Target, a polymerase beta nucleotidyltransferase domain-containing protein from the Microgenomates group: MLDFKISQLLGRIVYKYLPKDSYNAFVFGSRATGKNRKFSDLDLGIKGPKPLTPKEYILIKNDLDDSDIPYRVDLVDFAKVNNKFKQILNSSIIKI

Starting antibody Fv: VH: QVQLQESGPGLVKPSQTLSLTCSFSGFSFNRFNEMVGWIRQPSGKGLEWLAYIMRFGATEYNPSLKSRLTISKDTSKNQVSLKITSVTAADTAVYFCARTHAYVINYWGQGTLVTVSS VL: DIQMTQSTSSLSASVGDRVTITCRASQRIDNLLAWYQQKPGKAVKLLIYYASKLQSGVPSRFSGSGSGTDYTLTISSLQQEDFATYFCQQFYTLTPTFGQGTKLEIK

This is the structural model for those sequences.
């Protein structure tokens, strides 16, 4: 499913900018269910007590883009997700 | 090649609802964590941001106009729509569709003029 | 809201000139600023983002600088196609705001 090295890299990037005790990072979508292709995008969710600021989002997204991860990472702030799509959290996720 | 094209009524009477549609190509709203939004420019004036909508349905509105604005999307058609209720002459402007990447507006449409006149 | 001010509304210059256009924010914006080029009847074009990063496909004669509240766009040697209106824009907050624009005209 998810390479341990990639999981550690995602955590280092996110928690460089966000407090770990209040923000949860997780992988969702096809890589969490194991239905992904080798190079398909990775869906990375973040959920915390308030929405990410533009600065926080940009810093994390830029570090993800500049990293050694061999596929695109789609960063999603779940504080800004319509309630309809919060059902994603009821499916398989991989906690980071 | 990302492309955005606005479609609107050209002329709208005061007190009516202005409806705009943005059709886009060259990116997929279902696989790319981007925002699509609307910016307007009244004649001889500066640019004013109106609204944007995100992949997972969250919306943001210009607070000064929020009560009159509704943004929506149809992901299957690659379209984003804006409605402005109770229009006045002050709503006469060129309306631009725009796409962001990480909050940077990297693509704009060519704009469509909407005139509010009796 | 963060007010963006371009103190010069219109600027005359000749082909080959070096031109500087300025933009001031009403508060610090941590370099979260973009520069755009607008020509009549054409889509607005992104030139510079993060205050100093050149957008792909934009000629290297364009550059951006500044920090805090004061930002500049520089065109090192004007070309015929550079006569246009230039806007700054902040994206530090979720309510993006724009400068009034600076129209660059042929002298």
């Amino acid at each position: 499913m998810l390479d341990f090295k990639i999981s550690q890299l995602l955590g280092r990037i996110v928690y460089k900018y966000l407090p770990k005790d209040s923000y949860n990072a997780f992988v969702f979508g096809s890589r969490a269910t194991g239905k992904n292709r080798k190079f398909s995008d990775l869906d990375l969710g973040i959920k915390g007590p308030k929405p990410l600021t533009p600065k926080e989002y940009i810093l994390i997204k830029n570090d993800l883009d500049d990293s050694d991860i061999p596929y695109r990472v789609d960063l999603v702030d779940f504080a800004k997700v319509n309630n309809k799509f919060k059902q994603i959290l009821n499916s398989s996720i991989i906690k980071i | 090649q990302v492309q955005l094209q606005e479609s609107g009524p050209g002329l709208v009477k005061p007190s009516q609802t202005l409806s705009l549609t943005c059709s886009f190509s060259g990116f997929s709203f279902n696989r790319f964590n981007e925002m699509v939004g609307w910016i307007r420019q009244p004649s001889g004036k500066g640019l004013e941001w109106l609204a944007y909508i995100m992949r997972f349905g969250a919306t943001e509105y210009n607070p000064s106009l929020k009560s009159r604005l509704t943004i929506s999307k149809d992901t299957s058609k690659n379209q984003v729509s804006l409605k402005i209720t109770s229009v006045t002459a002050a709503d006469t402007a060129v309306y631009f569709c725009a796409r962001t990447h990480a909050y940077v507006i990297n693509y704009w449409g060519q704009g469509t003029l909407v005139t509010v006149s009796s | 809201d963060i007010q963006m001010t371009q103190s010069t509304s219109s600027l005359s210059a000749s082909v080959g000139d070096r031109v500087t256009i300025t933009c001031r924010a009403s508060q610090r914006i941590d370099n979260l600023l973009a520069w755009y080029q607008q020509k009549p009847g054409k889509a607005v074009k992104l030139l510079i983002y993060y205050a100093s990063k050149l957008q792909s496909g934009v000629p290297s004669r364009f550059s951006g600088s500044g920090s805090g509240t004061d930002y500049t766009l520089t065109i090192s040697s004007l070309q015929q196609e550079d006569f246009a209106t230039y806007f700054c824009q902040q994206f530090y907050t979720l309510t993006p705001t724009f400068g009034q624009g600076t129209k660059l005209e042929i002298k």

The site combines a hydrophobic patch (Phe28, Val76, Val81, Phe85), acidic strand residues (Asp43, Asp74), a loop bearing Lys80, and a helix face from Pro54 to Asn62. Target residues carry no prefix, while H: and L: mark the antibody's heavy and light chains, each numbered sequentially. Nothing here is measured; structures and outcomes alike are computed.

Step 1 tries H:Ala58Trp/H:Tyr103Glu. The alanine, in CDR-H2, rests against Lys80; the tyrosine, in CDR-H3, covers Pro54, Tyr57 and Ile58 and hydrogen-bonds to Lys80. Predicted affinity falls sharply from the start. The variant cannot be placed reliably, so its contacts are unknown. A charge on a nonpolar surface, crowding near Lys80, or both could be responsible.

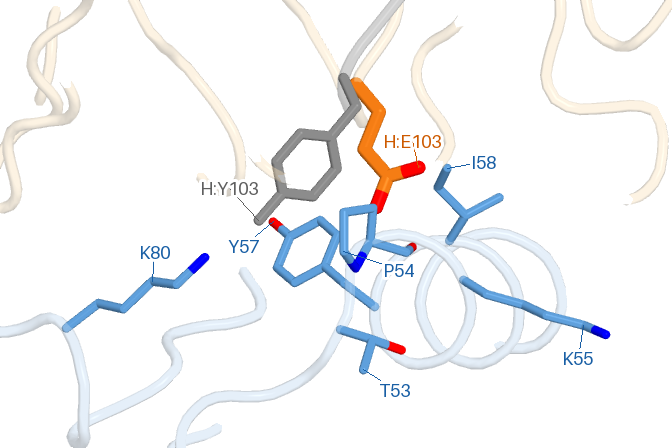
H:Tyr103Glu, overlaid on the starting pose near Pro54, Tyr57, Ile58 and Lys80, with the old side chain gray, the new one orange and target residues blue. In every panel, a dashed line is a polar contact in that particular model; the description keeps to bonds found in a majority of the models.

Step 2 makes H:Arg31Asp/H:Phe56Met. The arginine, in CDR-H1, grazes Asp41, Arg72 and Asp74; the phenylalanine, in CDR-H2, fills the hydrophobic patch and shares a backbone hydrogen bond with Asn82. Predicted affinity falls. Methionine keeps that bond and reaches Phe78 but leaves Phe28 and Val76. The aspartate only brushes Asp74, and H:Arg55 loses its salt bridges to Asp43 and Asp74. Poorer packing and added negative charge may both contribute.

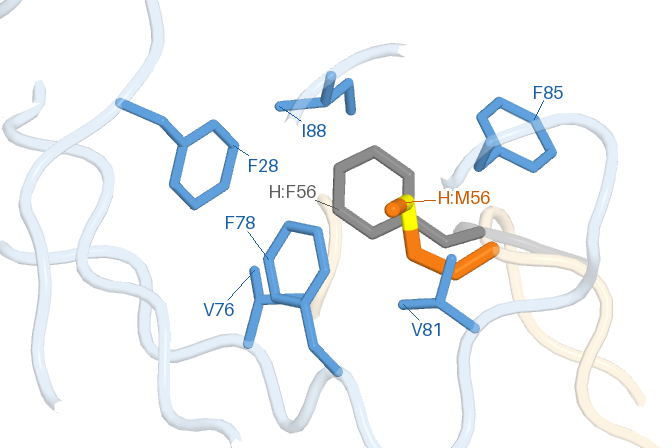
H:Phe56Met among Phe28, Val76, Phe78, Val81 and Phe85.

Step 3 is H:Asn33Glu, at a CDR-H1 asparagine in faint contact with Tyr57 and Asp74. Predicted affinity rises, making this the best design so far. Glutamate lies against Tyr57 and forms a salt bridge with Lys61, the likely source of the gain. Nearby, H:Tyr52 replaces H:Tyr103 as the hydrogen-bond partner of Lys80.

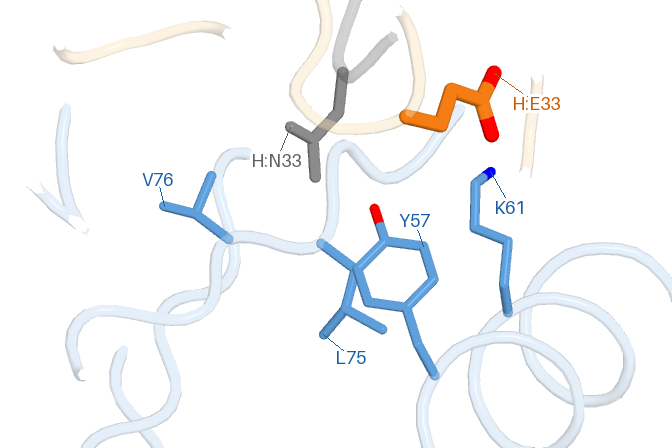
H:Asn33Glu beside Tyr57 and Lys61.

Step 4 tests L:Tyr50Leu/L:Leu94Ile. The CDR-L2 tyrosine leans on Ile58, and the CDR-L3 leucine on Pro51 and Pro54. Predicted affinity holds about level, and the pair is not kept. Both replacements merely skim the target, while L:Phe91 gains contact with Ile58 and H:Ala102 with Tyr57, perhaps compensating.

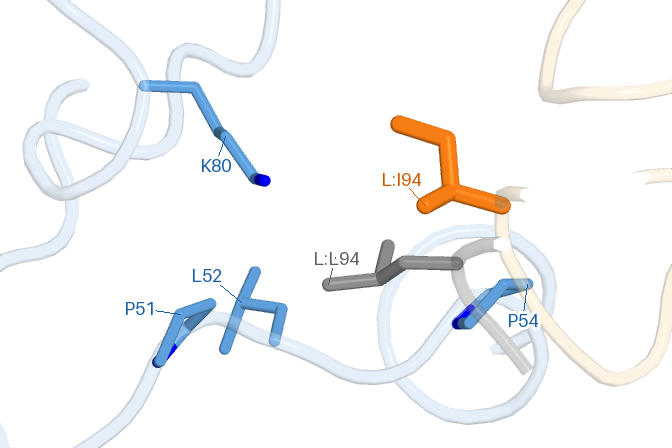
L:Leu94Ile near Pro51, Pro54 and Lys80.

Step 5 introduces H:Arg31Phe/L:Leu94Phe. In the best design so far, the arginine pairs with Asp41 and lies against Asp74 and the like-charged Arg72; the leucine meets Pro51 and Pro54. There is little change in predicted affinity, so neither mutation stays. H:Phe31 covers the same residues without the salt bridge, and L:Phe94 extends to Leu52, Thr53 and Lys80. Gains and losses may cancel, or both positions may matter little.

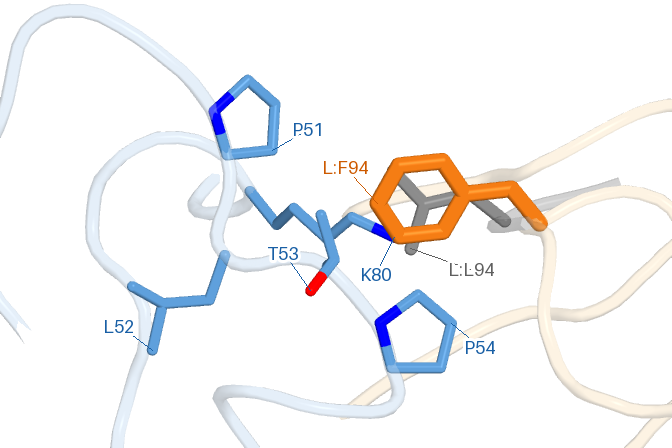
L:Leu94Phe alongside Pro51, Leu52, Thr53, Pro54 and Lys80.

Step 6, H:Arg31Asn/H:Phe56Ala, replaces the same arginine and the ring on the hydrophobic patch, which now also reaches Ile88. Predicted affinity falls steeply. Asparagine makes only glancing contacts, and alanine retains just Val81 and Phe85. H:Phe32 shifts onto Phe28 and Phe85 and away from Tyr57, Leu75 and Asp77, suggesting that a vacancy on the patch also disturbs neighboring packing.

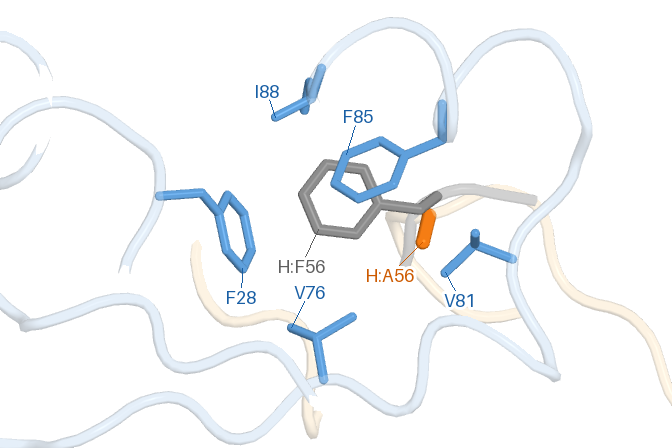
H:Phe56Ala facing Phe28, Val76, Val81, Phe85 and Ile88.

Step 7 makes H:Glu60Gln, at a CDR-H2 glutamate just within reach of Lys80. Predicted affinity is essentially unchanged, and glutamate stays. Glutamine has no lasting target contact, while H:Tyr103 regains its bond to Lys80. This peripheral charge appears to contribute little.

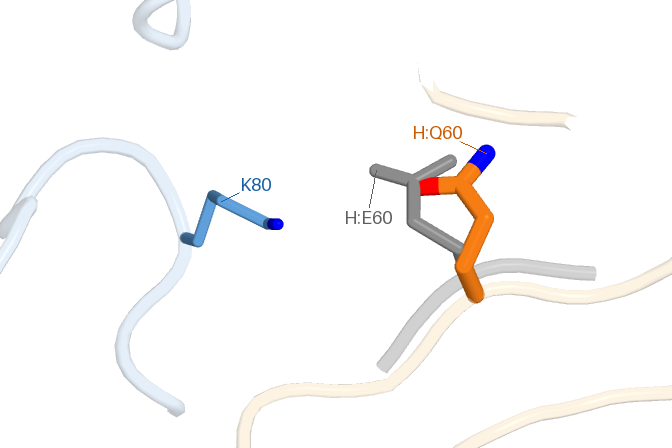
H:Glu60Gln with Lys80.

Step 8 tries H:Asn30Met/L:Phe91Met, where the original residues lightly touch Asp74 and Pro54, respectively. Predicted affinity stays about the same, and the pair is set aside. Each methionine makes the same marginal contact as its predecessor, probably too slight for the change in chemistry to matter.

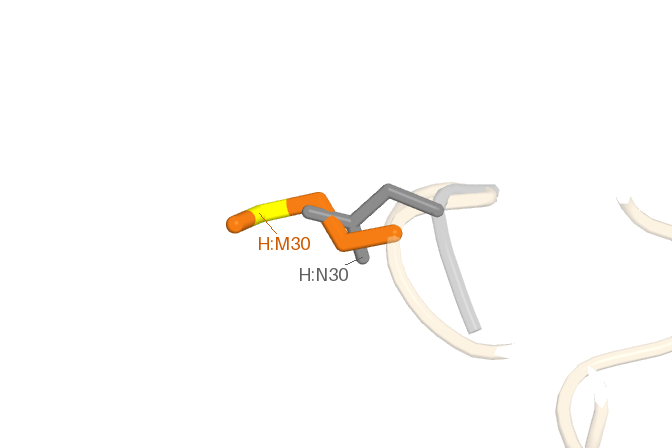
H:Asn30Met, with no target residue close enough to draw.

Step 9 is H:Ala58Ser, at the alanine resting on Lys80. Predicted affinity hardly moves, so alanine remains. Serine preserves the packing and adds a hydrogen bond to the Lys80 backbone. Such a bond may only repay the cost of taking the polar groups out of water.

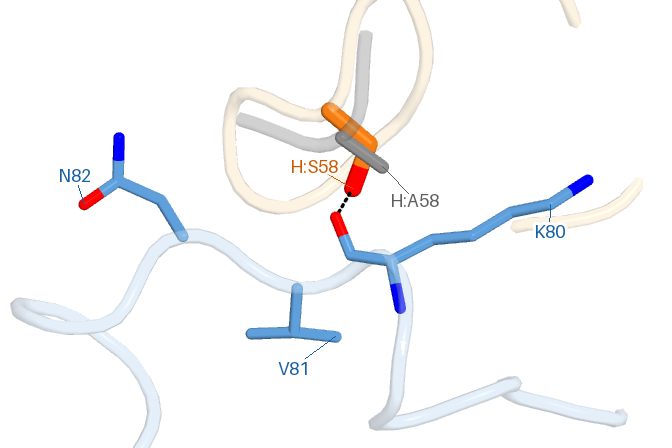
H:Ala58Ser next to Lys80, Val81 and Asn82.

Step 10 tests H:Phe29Leu/H:Val104Ile, in CDR-H1 and CDR-H3, where neither residue consistently meets the target. Predicted affinity rises, and both mutations are carried forward. The replacements also lack stable contacts, so no direct interaction explains the result. Elsewhere, H:Tyr103 takes the Lys80 bond back from H:Tyr52, L:Phe91 meets Ile58, and H:Glu33 shifts its packing from Tyr57 to Lys61. A subtle reshaping of the loops is plausible, though neither mutation can be singled out.

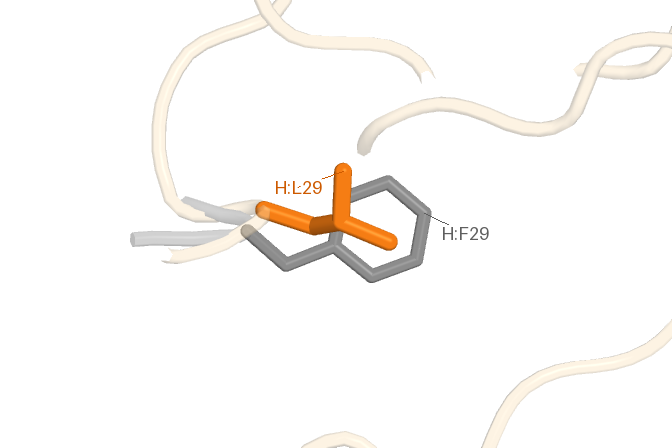
H:Phe29Leu, with no target residue near enough to show.

Step 11 introduces H:Arg55Trp, at the CDR-H2 arginine that forms salt bridges with Asp43 and Asp74. The result is a large fall in predicted affinity, with no dependable model of the complex. Tryptophan is bulky and neutral, so it probably leaves these carboxylates without a partner and may also fit poorly.

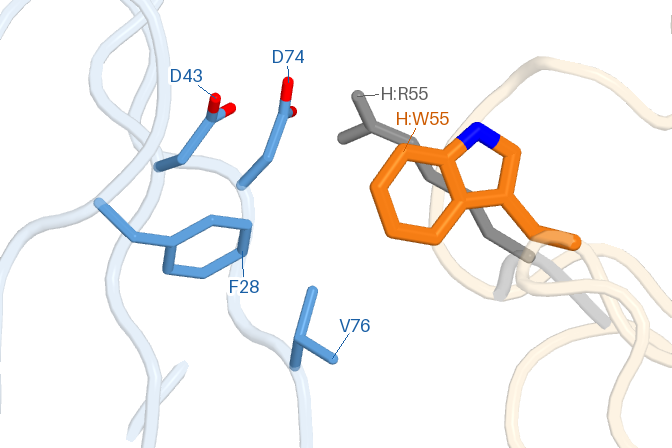
H:Arg55Trp near Phe28, Asp43, Asp74 and Val76.

Step 12 makes H:Glu33Asp/H:Gly57Asp. The glutamate pairs with Lys61 and Arg72 and has a backbone hydrogen bond to Tyr57; the CDR-H2 glycine scarcely reaches Asn82 and Phe85. Predicted affinity rises, and the pair joins the best design so far. H:Asp33 keeps the Lys61 bridge and lies against Tyr57, but loses Arg72 and sits near the like-charged Asp74. H:Asp57 settles against Asn82, Lys84 and Phe85, forming a salt bridge with Lys84. That bridge could help, but the two mutations are not tested separately.

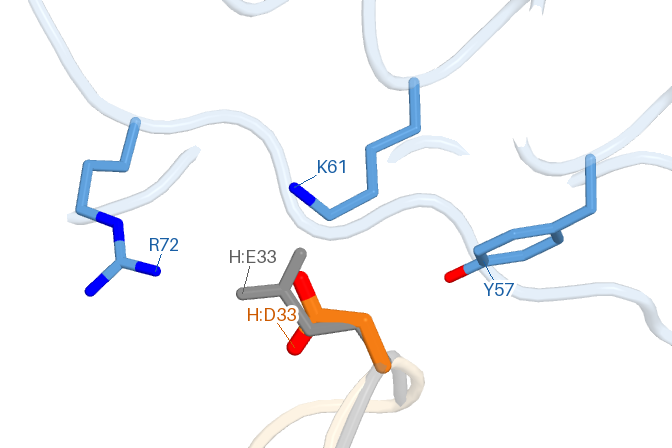
H:Glu33Asp among Tyr57, Lys61 and Arg72.

Step 13 tries H:Ala58Gln/L:Leu32Asp. The alanine contacts Lys80, and the CDR-L1 leucine lies along Lys55. Predicted affinity falls a long way. Glutamine bonds to the Lys80 backbone and aspartate pairs with Lys55, yet H:Phe56 loses its backbone bond to Asn82, H:Asp57 its packing there, and H:Arg31 its bond to the Val73 backbone. The longer glutamine may displace CDR-H2, or the aspartate may be costly to desolvate.

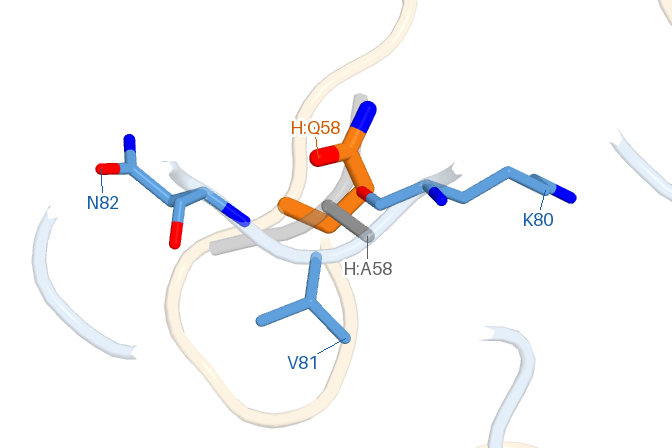
H:Ala58Gln beside Lys80, Val81 and Asn82.

Step 14 is H:Phe56Val alone, at the ring spanning Phe28, Val76, Val81, Phe85 and Ile88. Predicted affinity falls sharply. Valine keeps a hydrogen bond to Asn82 but packs only against Val81 and Phe85, and H:Phe32 again moves from Tyr57 toward the patch. Like alanine and methionine, valine misses Phe28 and Val76, which suggests that the ring's breadth matters beyond hydrophobicity alone.

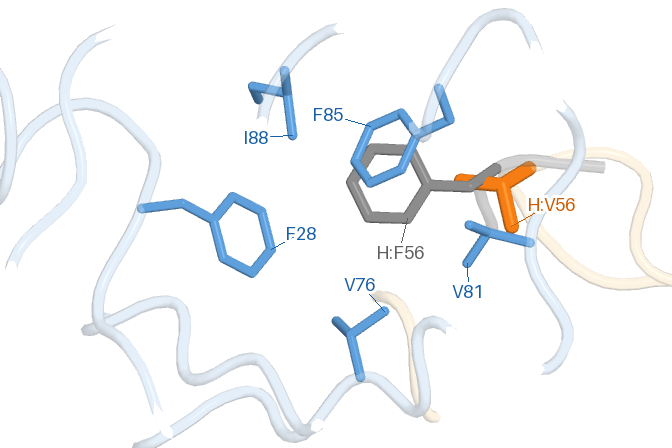
H:Phe56Val amid Phe28, Val76, Val81, Phe85 and Ile88.

Step 15 tests L:Leu32Ile/L:Tyr50Phe, at residues lying against Lys55 and Ile58, respectively. Predicted affinity is about unchanged, and neither is adopted. Both contacts persist, suggesting that nonpolar surface matters more here than the exact branching or the tyrosine hydroxyl.

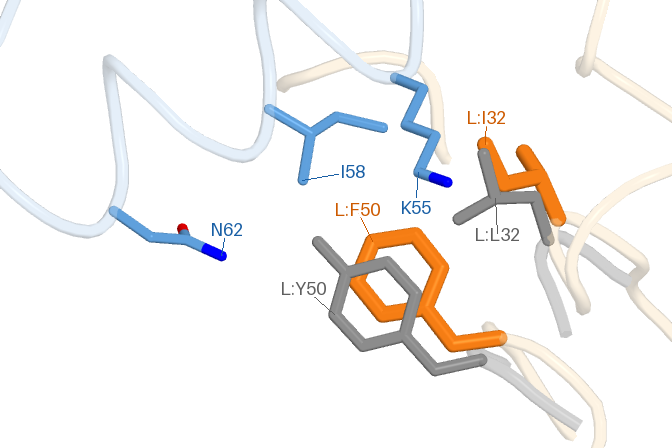
L:Leu32Ile/L:Tyr50Phe near Lys55, Ile58 and Asn62.

The best design overall comes from step 12 and carries H:Phe29Leu/H:Asn33Asp/H:Gly57Asp/H:Val104Ile. Its predicted affinity is far above that of the start, and its interface is modelled with confidence.

Final Fv: VH: QVQLQESGPGLVKPSQTLSLTCSFSGFSLNRFDEMVGWIRQPSGKGLEWLAYIMRFDATEYNPSLKSRLTISKDTSKNQVSLKITSVTAADTAVYFCARTHAYIINYWGQGTLVTVSS VL: DIQMTQSTSSLSASVGDRVTITCRASQRIDNLLAWYQQKPGKAVKLLIYYASKLQSGVPSRFSGSGSGTDYTLTISSLQQEDFATYFCQQFYTLTPTFGQGTKLEIK

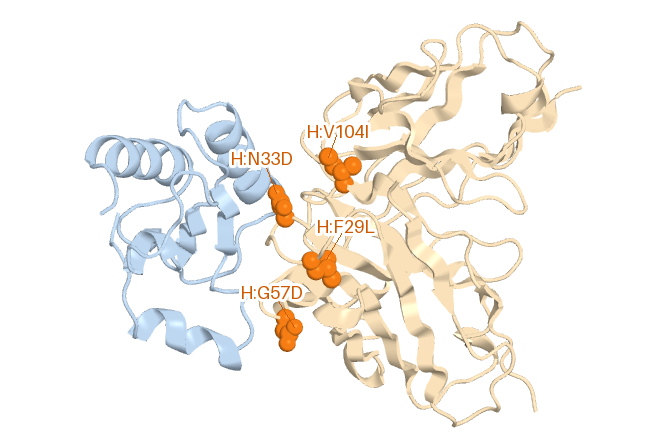
The final complex, with the target pale blue, the antibody pale orange and side chains that differ from the start as orange spheres.

Against this target, the predictions favor an interface anchored by CDR-H2: a broad aromatic ring, H:Phe56, across the hydrophobic patch, and a positive charge, H:Arg55, against Asp43 and Asp74. They also favor an acidic side chain at H:33 facing Lys61. H:Asp57 beside Lys84, H:Tyr103 on the helix face, and the supporting H:Leu29 and H:Ile104 belong to the preferred design, though the evidence for each comes from paired mutations.

Small side chains suit H:58, while the tested light-chain positions accept nonpolar swaps with little predicted effect. The models argue against shrinking H:Phe56 or trading H:Arg55 for neutral bulk and, less certainly, against large residues at H:58 or acids at H:31, H:103 and L:32. Extra polar contacts do not by themselves raise predicted affinity, particularly when established backbone hydrogen bonds are lost along the way.